The target is a GAF domain-containing protein from Saccharopolyspora, and the binder is a 63-residue minibinder. All structures and outcomes here come from computational prediction of the interface, not from measurement.

Target sequence: MTEDYRLERHGNPLENDPGAFQRRQRLQQLGLTRTGARELDAFAADLAADVSSMTGGGLPYTMVNLFFDADQEPVQYFAGLHDPNGGMKRYMNLNEGFCAHVVKRRLALQLDDVCDYPRFGENPALDLLNVRTYLGAPVIDDDGTVLATVCTVDNDVRKYGRDGIAFIKEKANAVLDILKRPLTPVVDGERL

Starting design: SLKEELKELIKAAREVEKYIEKLEGMKASLENSYNHERAQRTLAKIEKAILKVQKEIKEEEAQ

Backbone model:
């Protein structure tokens, strides 16, 4: 027992998530689909600017992710996206990246350098996006449902310090109000 | 010995993992989030030590 320590292998943290049905119902009630939204892209761009102002340096990737983990083909979908380098798709598998872990854990996650955390060493995001820094928080509705995540991702080490968790939690609270409003779909090929 | 050190490190890691699980079962709060973040960093340090000791044991056994 104590002699057999194994690092948690990266997989889909939301496989068999008991909250998946409630999340699906709540997303349906709010009309949230696998579609980008102008208001959420604007939020993501503002978040990227705030990160740059707070920490210095360039603009990070930022996202507002929805989780369709109860669907036949489950994905996370970037309903809001700021991509400083261009070309990023609006979807990822649930075993990729760190936001599914945030949904499962229901707590903010701050990884100042992902390379310092052995249990995330096999996460495909390290190779796919060359991720060094992650900061994310769950967007939790009034009924306790985790609807979404708000996160920042960077290819360089970015130090948020002691202010990071409070910052990203405040952003997650702010986006909850936006998710409850009518949203404007992003048309294919349109850029923000 | 290295094997005794490994056992103590694994014990420590398991204790931190239990604490993390406790925090994840509690209501989200700013303080709970800070405690969780600190526990994650502590666990990462222990896991780095485990991997290092495991490598050293493997190297000694290959000699």
């Amino acid at each position: 027992m104590t002699e057999d320590y194994r690092l948690e292998r990266h997989g889909n943290p939301l496989e068999n998530d008991p909250g998946a049905f409630q999340r699906r119902q709540r997303l349906q009630q709010l009309g949230l689909t696998r579609t980008g939204a102008r208001e959420l892209d604007a939020f993501a761009a503002d978040l990227a600017a705030d990160v740059s102002s707070m920490t210095g340096g360039g603009l990070p990737y930022t996202m507002v992710n929805l989780f369709f983990d109860a669907d036949q083909e489950p994905v996370q979908y970037f309903a809001g996206l700021h991509d400083p380098n261009g070309g990023m798709k609006r979807y990822m598998n649930l075993n990729e990246g760190f936001c599914a872990h945030v949904v499962k854990r229901r707590l903010a996650l701050q990884l100042d350098d992902v390379c310092d955390y052995p249990r995330f060493g096999e996460n495909p995001a390290l190779d796919l996006l060359n991720v060094r820094t992650y900061l994310g928080a769950p967007v939790i509705d009034d009924d306790g449902t985790v609807l979404a995540t708000v996160c920042t991702v960077d290819n360089d080490v970015r130090k948020y310090g002691r202010d990071g968790i409070a910052f990203i939690k405040e952003k997650a609270n702010a986006v909850l109000d936006i998710l409850k409003r009518p949203l404007t779909p992003v048309v294919d090929g349109e850029r923000l | 010995s290295l094997k005794e050190e490994l056992k103590e490190l694994i014990k420590a890691a398991r204790e931190v993992e239990k604490y993390i699980e406790k925090l994840e079962g509690m209501k989200a709060s700013l303080e709970n989030s800070y405690n969780h973040e600190r526990a994650q960093r502590t666990l990462a340090k222990i896991e780095k030590a485990i991997l290092k000791v495991q490598k050293e044991i493997k190297e000694e056994e290959a000699q």

The binder is two helices joined by a loop. Its Ile10, Ala13, Glu17, Glu47 and Ile50 gather around target Tyr5, while Ala44, Lys48 and Leu51 lie along target residues 116 to 118. Nearer the loop, binder Leu30, Tyr34 and Glu37 meet the target helix carrying Ile165 and Lys169. Substitutions are always in the binder, and each mutant is built on and compared with the running best, initially the starting design.

## Mutant 1

Q: Ser29 grazes target Lys169, and Asn32 target Leu107. Tyr34 rests on target Ile165 and hydrogen-bonds to the Arg162 backbone. Does predicted binding get better or worse with Ser29Gln, Asn32Phe and Tyr34Thr?

A: Far worse, most likely: the model cannot place the binder reliably. Threonine probably lacks tyrosine's reach, but any of the three could be responsible.

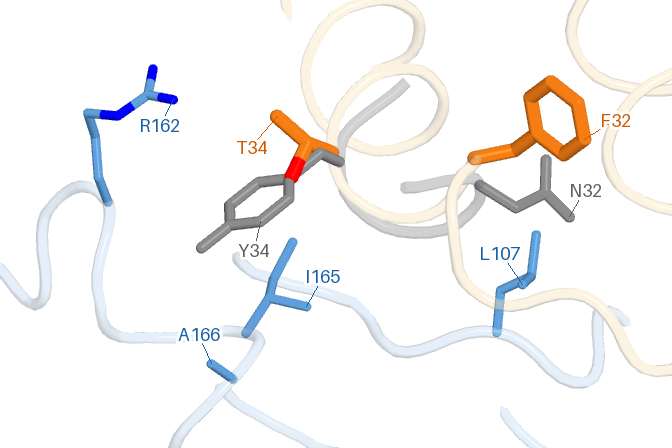
Tyr34Thr and Asn32Phe on the earlier pose near target Leu107, Arg162 and Ile165, with old side chains gray, new ones orange and target residues blue. These views use one predicted model apiece and draw its polar contacts as dashes; the text follows the consensus of the predictions, so the two can differ.

## Mutant 2

Q: Lys7 has no steady contact, Ile10 touches target Glu3 and Tyr5, and Leu43 brushes target Tyr5 and Arg119. Do Lys7Phe, Ile10Val and Leu43Ala help or hurt predicted binding?

A: Neither. Phe7 and Val10 reach target Thr2, but binder Glu47 loses target Tyr5 and binder Glu17 loses its salt bridge to target Arg119. Gains and losses may cancel.

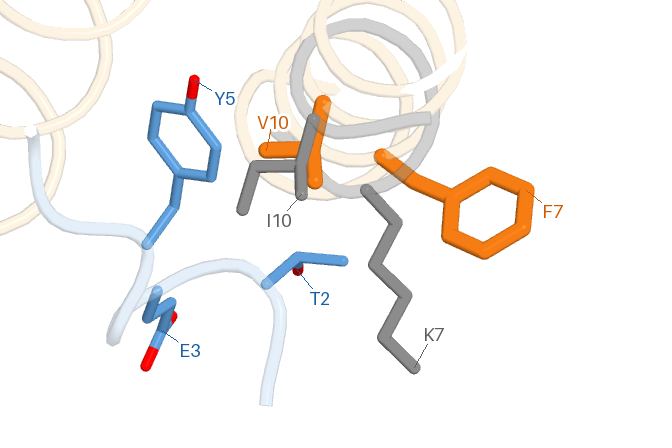
Ile10Val and Lys7Phe beside target Thr2, Glu3 and Tyr5.

## Mutant 3

Q: Glu17 and Glu47 each hydrogen-bond to target Tyr5 and pair with Arg119, while Ser33 skims target Leu107, Ala108, Ile165 and Lys169. Are Glu17Met, Ser33Arg and Glu47Met bad news for predicted binding?

A: Yes, very bad news, with no dependable pose. Removing both acids beside target Arg119 and adding a positive charge near Lys169 are plausible, unseparated causes.

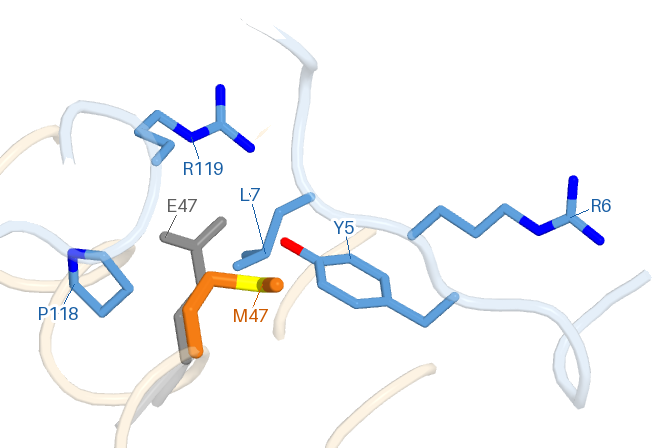
Glu47Met on the earlier pose, near target Tyr5, Leu7, Pro118 and Arg119.

## Mutant 4

Q: Leu23 grazes target Leu107, Ser33 lightly meets the same patch, and Glu37 leans on target Ile165. Is binding predicted to be better or worse with Leu23Ile, Ser33Tyr and Glu37Leu?

A: Much worse, and the binder's position becomes uncertain. Tyrosine may be too bulky between target Ala108 and Ile165, though the other substitutions remain suspects.

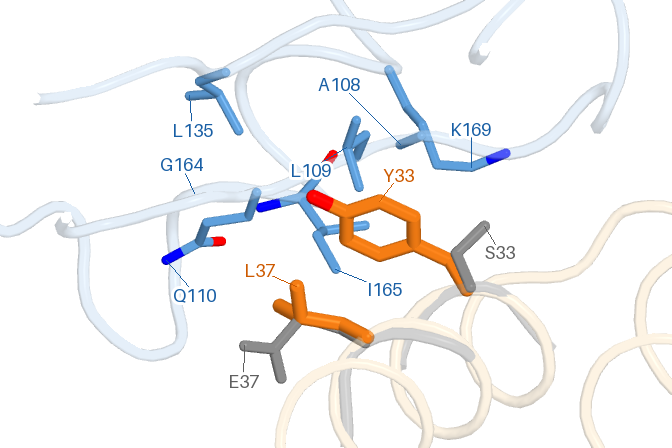
Ser33Tyr and Glu37Leu on the earlier pose, near target Ala108, Ile165 and Lys169.

## Mutant 5

Q: Ile20 makes no lasting target contact. Does Ile20Lys help or hurt in the model?

A: It hurts badly, leaving no trustworthy pose. Lost contacts cannot explain this. Lysine may disturb the packing between the binder's helices, or be repelled by target Arg105 and Arg119.

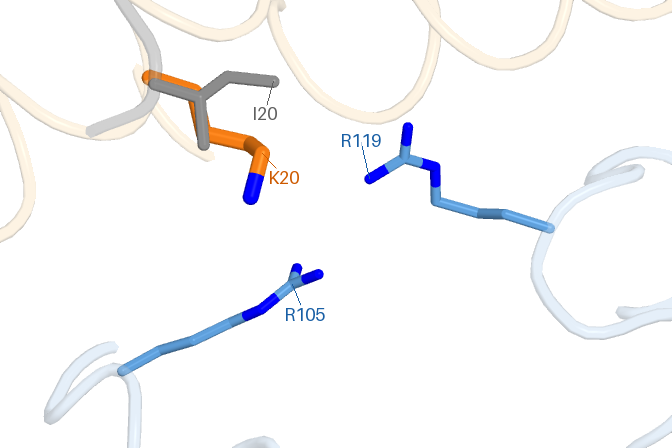
Ile20Lys on the earlier pose, near target Arg105 and Arg119.

## Mutant 6

Q: Ala13 sits against target Tyr5. Is Ala13Gly bad news for predicted binding?

A: No, neither good nor bad. Glycine gives up the contact, so this methyl group apparently adds little where other binder residues already surround the ring.

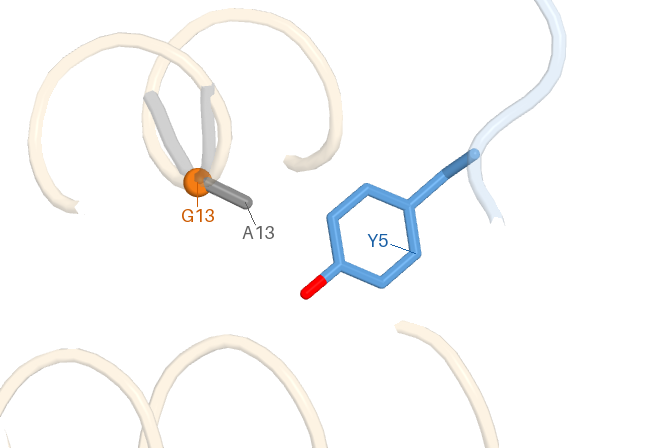
Ala13Gly beside target Tyr5.

## Mutant 7

Q: Glu24 lies against target Arg105 and forms a salt bridge with it. Does Glu24Ala make predicted binding better or worse?

A: Most likely neither. The pose shifts, Ala24 meets target Leu107, and binder Ser33 settles against target Ile165 and Ala166, while binder Glu17 and Tyr34 lose hydrogen bonds. The salt bridge seems replaceable.

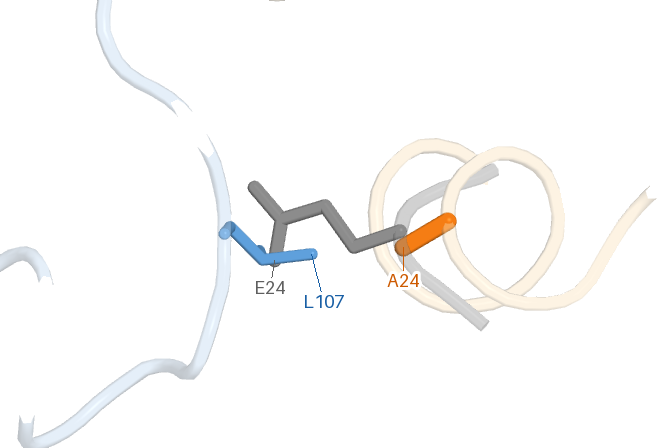
Glu24Ala near target Leu107, with the old binder laid onto the new pose.

## Mutant 8

Q: His36 rests on target Leu107, and Gln54 only brushes target Tyr5. Do His36Gly and Gln54Arg help or hurt predicted binding?

A: They help, and this becomes the running best. Arg54 hydrogen-bonds to the backbone of target Thr2 and Tyr5, while Gly36 keeps only slight contact with Leu107. The pose shifts, bringing binder Glu17 and Ile20 to target Arg105 but costing Glu17 and Tyr34 their hydrogen bonds. Arginine's long reach may secure the target's N-terminal loop, although glycine could also contribute by making room.

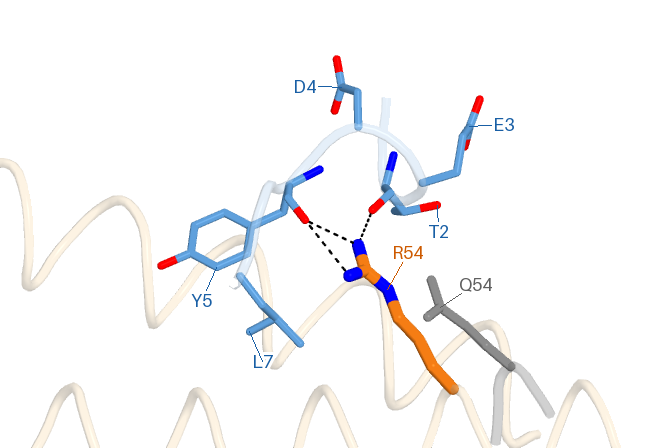
Gln54Arg beside target Thr2, Glu3, Asp4 and Tyr5.

## Mutant 9

Q: Ile10 touches target Thr2 and Tyr5, and Arg54 bonds to their backbone. Glu47 links target Tyr5 and Arg119. Are Ile10Gln, Glu47Arg and Arg54Asp bad news for predicted binding?

A: Yes, very bad news: no convincing pose emerges. Arg47 would face a like charge in target Arg119, and aspartate cannot donate arginine's hydrogen bonds. The blame cannot be divided.

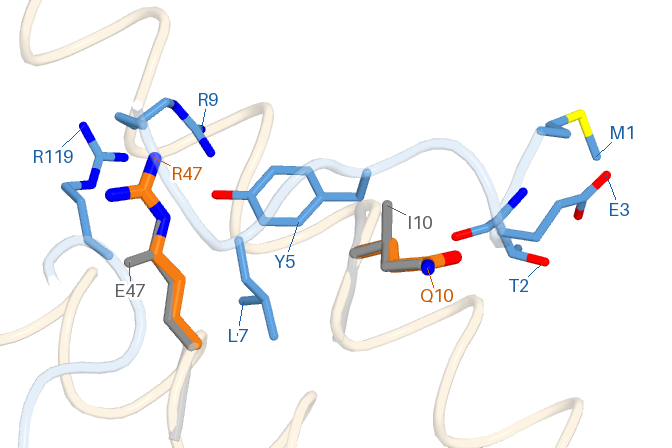
Glu47Arg and Ile10Gln on the earlier pose, near target Thr2, Tyr5 and Arg119.

## Mutant 10

Q: Gln40 touches target Leu107 and hydrogen-bonds to the Ala108 backbone. Is predicted binding better or worse with Gln40Leu?

A: Better, most likely, making this the running best. Leu40 lies against target Tyr117, and binder Glu17 returns from target Arg105 to Tyr5. Covering the aromatic ring with a nonpolar side chain is probably worth more than the lost hydrogen bond.

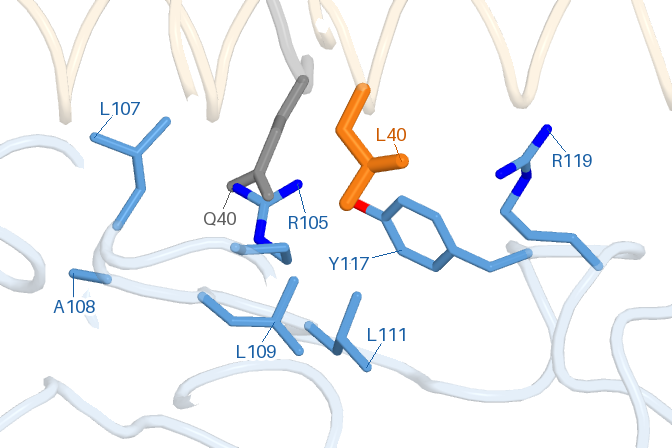
Gln40Leu among target Leu107, Ala108, Leu109 and Tyr117.

## Mutant 11

Q: Leu6 grazes target Thr2, and Ala44 sits against target Tyr117. Do Leu6Ala and Ala44Gln help or hurt predicted binding?

A: They hurt greatly, and the model finds no reliable placement. Glutamine may not fit where alanine approaches the ring so closely, though losing Leu6 could also matter.

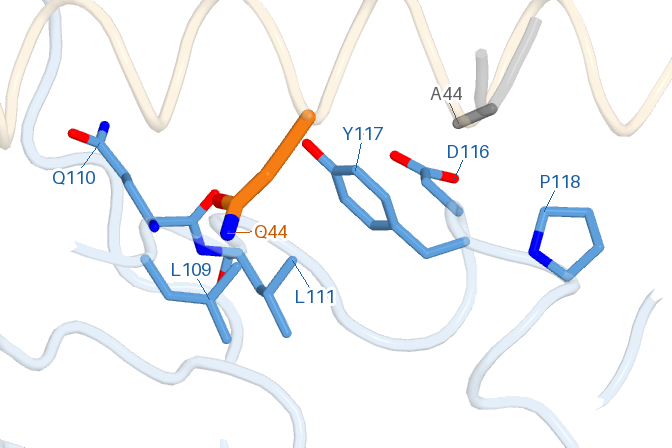
Ala44Gln on the earlier pose, near target Asp116, Tyr117 and Pro118.

## Mutant 12

Q: Glu24 pairs with target Arg105, and Ile50 touches target Tyr5. Are Glu24Ser and Ile50Val bad news for predicted binding?

A: No, neither good nor bad. Ser24 hydrogen-bonds to the backbone of target Arg105, perhaps offsetting the lost salt bridge. The shorter Val50 leaves target Tyr5 with little apparent cost.

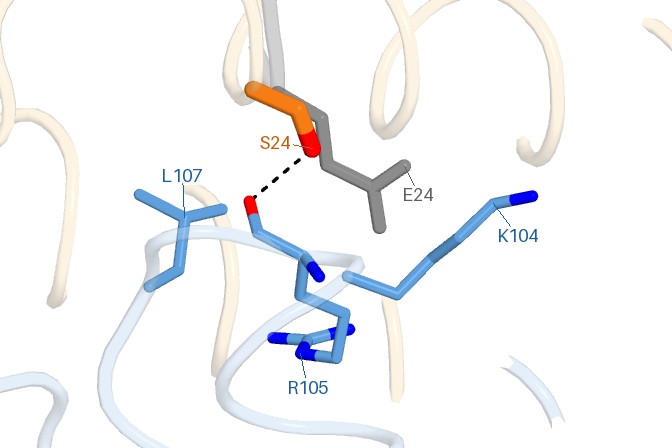
Glu24Ser beside target Lys104, Arg105 and Leu107.

## Mutant 13

Q: Ala28, in the binder's loop, hydrogen-bonds through its backbone to target Lys169. Does Ala28Ser make predicted binding better or worse?

A: Most likely neither. Ser28 bonds to target Lys169 and the Arg106 backbone, but such bonds may merely replace bonds to water. The running best keeps alanine.

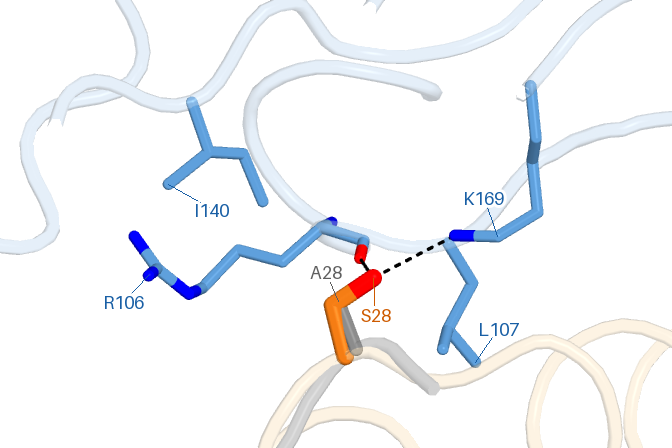
Ala28Ser near target Arg106 and Lys169.

## Mutant 14

Q: Leu40 and Ala44 both contact target Tyr117. Do Leu40Trp and Ala44Val help or hurt predicted binding?

A: They hurt a great deal. Trp40 spreads across target Leu109, Tyr117, Arg119 and Phe120, and Val44 stays on Tyr117. However, binder Lys48 loses its salt bridge to target Asp116, and binder Glu47 leaves target Pro118. The combined bulk probably props the helix away.

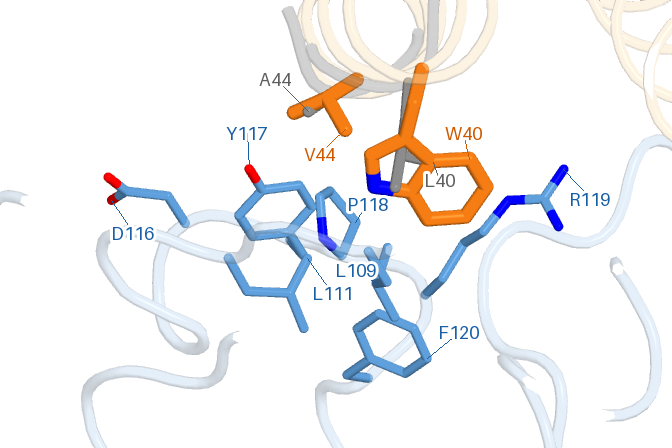
Leu40Trp and Ala44Val near target Leu109, Tyr117, Arg119 and Phe120.

## Mutant 15

Q: Ala28 bonds to target Lys169, Ser33 skims target Leu107, Ala108, Ile165 and Lys169, and Glu37 touches target Ile165. Are Ala28Ser, Ser33Glu and Glu37Asp bad news for predicted binding?

A: No, they are good news, and all three enter the running best. Glu33 fills the patch serine skimmed, hydrogen-bonding to the target Ala108 backbone and pairing with Lys169. Ser28 also bonds to Lys169, Asp37 stays on Ile165, and binder Arg41 gains a salt bridge to target Asp112. Since Ala28Ser alone changed little, the gain probably involves the other two. Glutamate's length and charge seem to suit this site, though its effect is not isolated.

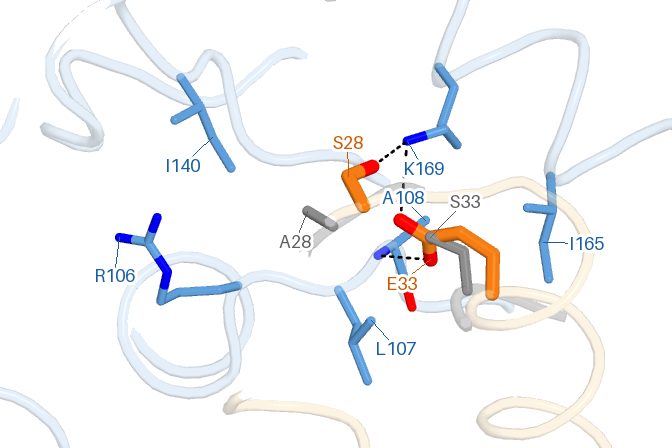
Ser33Glu and Ala28Ser near target Leu107, Ala108, Ile165 and Lys169.

## Mutant 16

Q: Glu17 touches and hydrogen-bonds to target Tyr5, and pairs with target Arg9 and Arg119. Is predicted binding better or worse with Glu17Leu?

A: Most likely neither. Leu17 keeps only the contact with target Tyr5, so nonpolar cover apparently compensates for the polar bonds. In hindsight, Glu17Met looks a less likely sole cause of mutant 3's result.

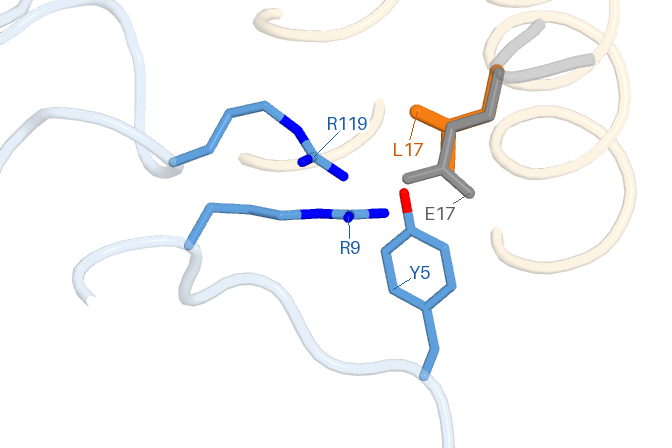
Glu17Leu beside target Tyr5, Arg9 and Arg119.

## Mutant 17

Q: Glu24 now rests on target Arg105 and Leu107, while Leu43 brushes target Tyr5 and Arg119. Do Glu24Asp and Leu43Gln help or hurt predicted binding?

A: They hurt. Asp24 pairs with target Arg105 but leaves Leu107, and Gln43 hydrogen-bonds to target Arg119. Meanwhile, binder Leu40 slips off target Tyr117 and binder Glu17 stops resting on target Tyr5. The new polar bonds may not repay the lost ring contacts.

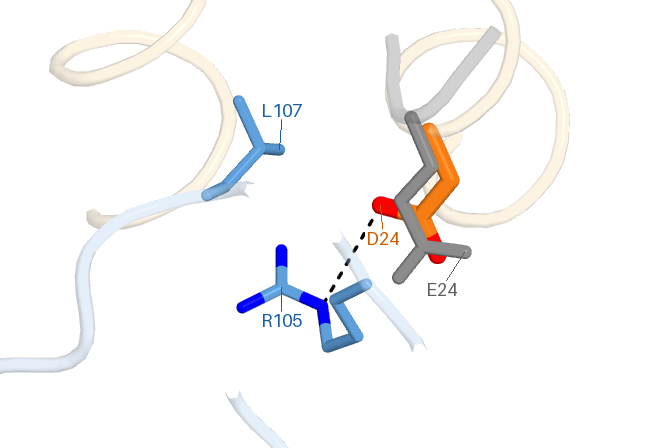
Glu24Asp beside target Arg105 and Leu107.

## Mutant 18

Q: Arg14 and Ile50 touch target Tyr5, and Glu24 rests on target Arg105 and Leu107. Are Arg14Asp, Glu24Asp and Ile50Val bad news for predicted binding?

A: Yes, they are bad news. Asp14 scarcely reaches target Tyr5, Val50 moves to target Leu7, and binder Glu17 no longer lies against the ring. Asp24 again trades target Leu107 for a salt bridge with Arg105. Uncovering Tyr5 may be the cost. Aspartate at 24 is also suspect, but mere shortness would not explain it, since alanine and serine were tolerated earlier.

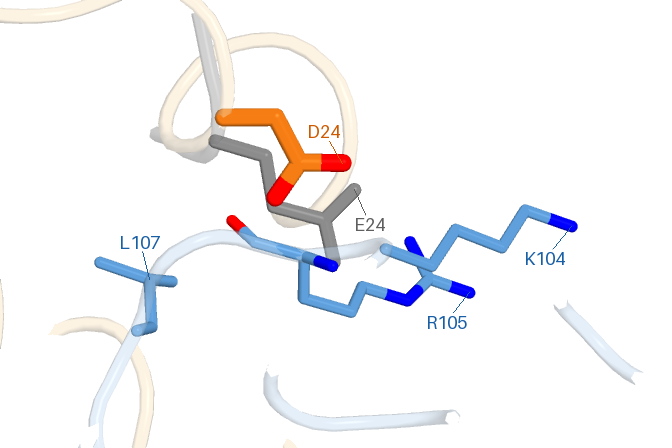
Glu24Asp near target Lys104, Arg105 and Leu107.

## What the target wants

The best design is mutant 15, which carries Ala28Ser, Ser33Glu, His36Gly, Glu37Asp, Gln40Leu and Gln54Arg. It is predicted to bind far better than the starting design, with a confidently modelled interface.

Final design: SLKEELKELIKAAREVEKYIEKLEGMKSSLENEYNGDRALRTLAKIEKAILKVRKEIKEEEAQ

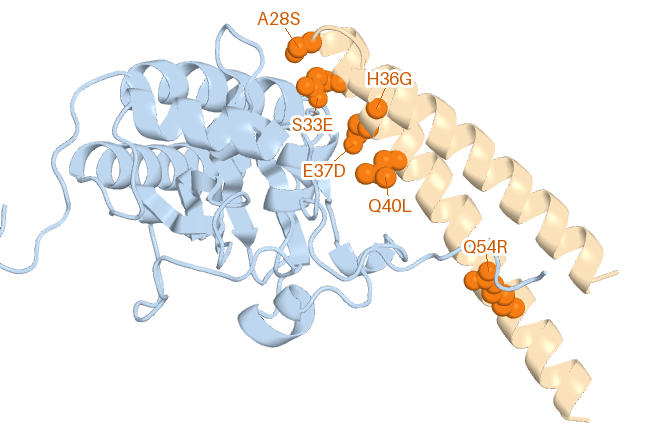
The final complex, with the target pale blue, the binder pale orange and side chains that differ from the start as orange spheres.

The predictions favor a binder that holds three parts of the target. Around target Tyr5, they favor a well-covered ring, glutamate at binder position 47 to link it with target Arg119, and arginine at 54 to reach the target backbone. At target Tyr117, they favor leucine at 40, the only gain traced to a single substitution, beside a small alanine at 44, with binder Lys48 paired to target Asp116. At target Ile165 and Lys169, they favor glutamate at 33, supported by binder Leu30, Tyr34 and Asp37. Apart from Leu40, these preferences rest on combined substitutions or modelled contacts.

Binder positions 13, 17, 24 and 28 each tolerate a single change, and added hydrogen bonds or salt bridges do not guarantee a predicted gain. The clearest thing to avoid is lysine in place of binder Ile20. With less certainty, because other substitutions came along, the predictions also disfavor tryptophan at 40, larger side chains at 44, arginine or tyrosine at 33, aspartate at 24, and loss of the acid at 47.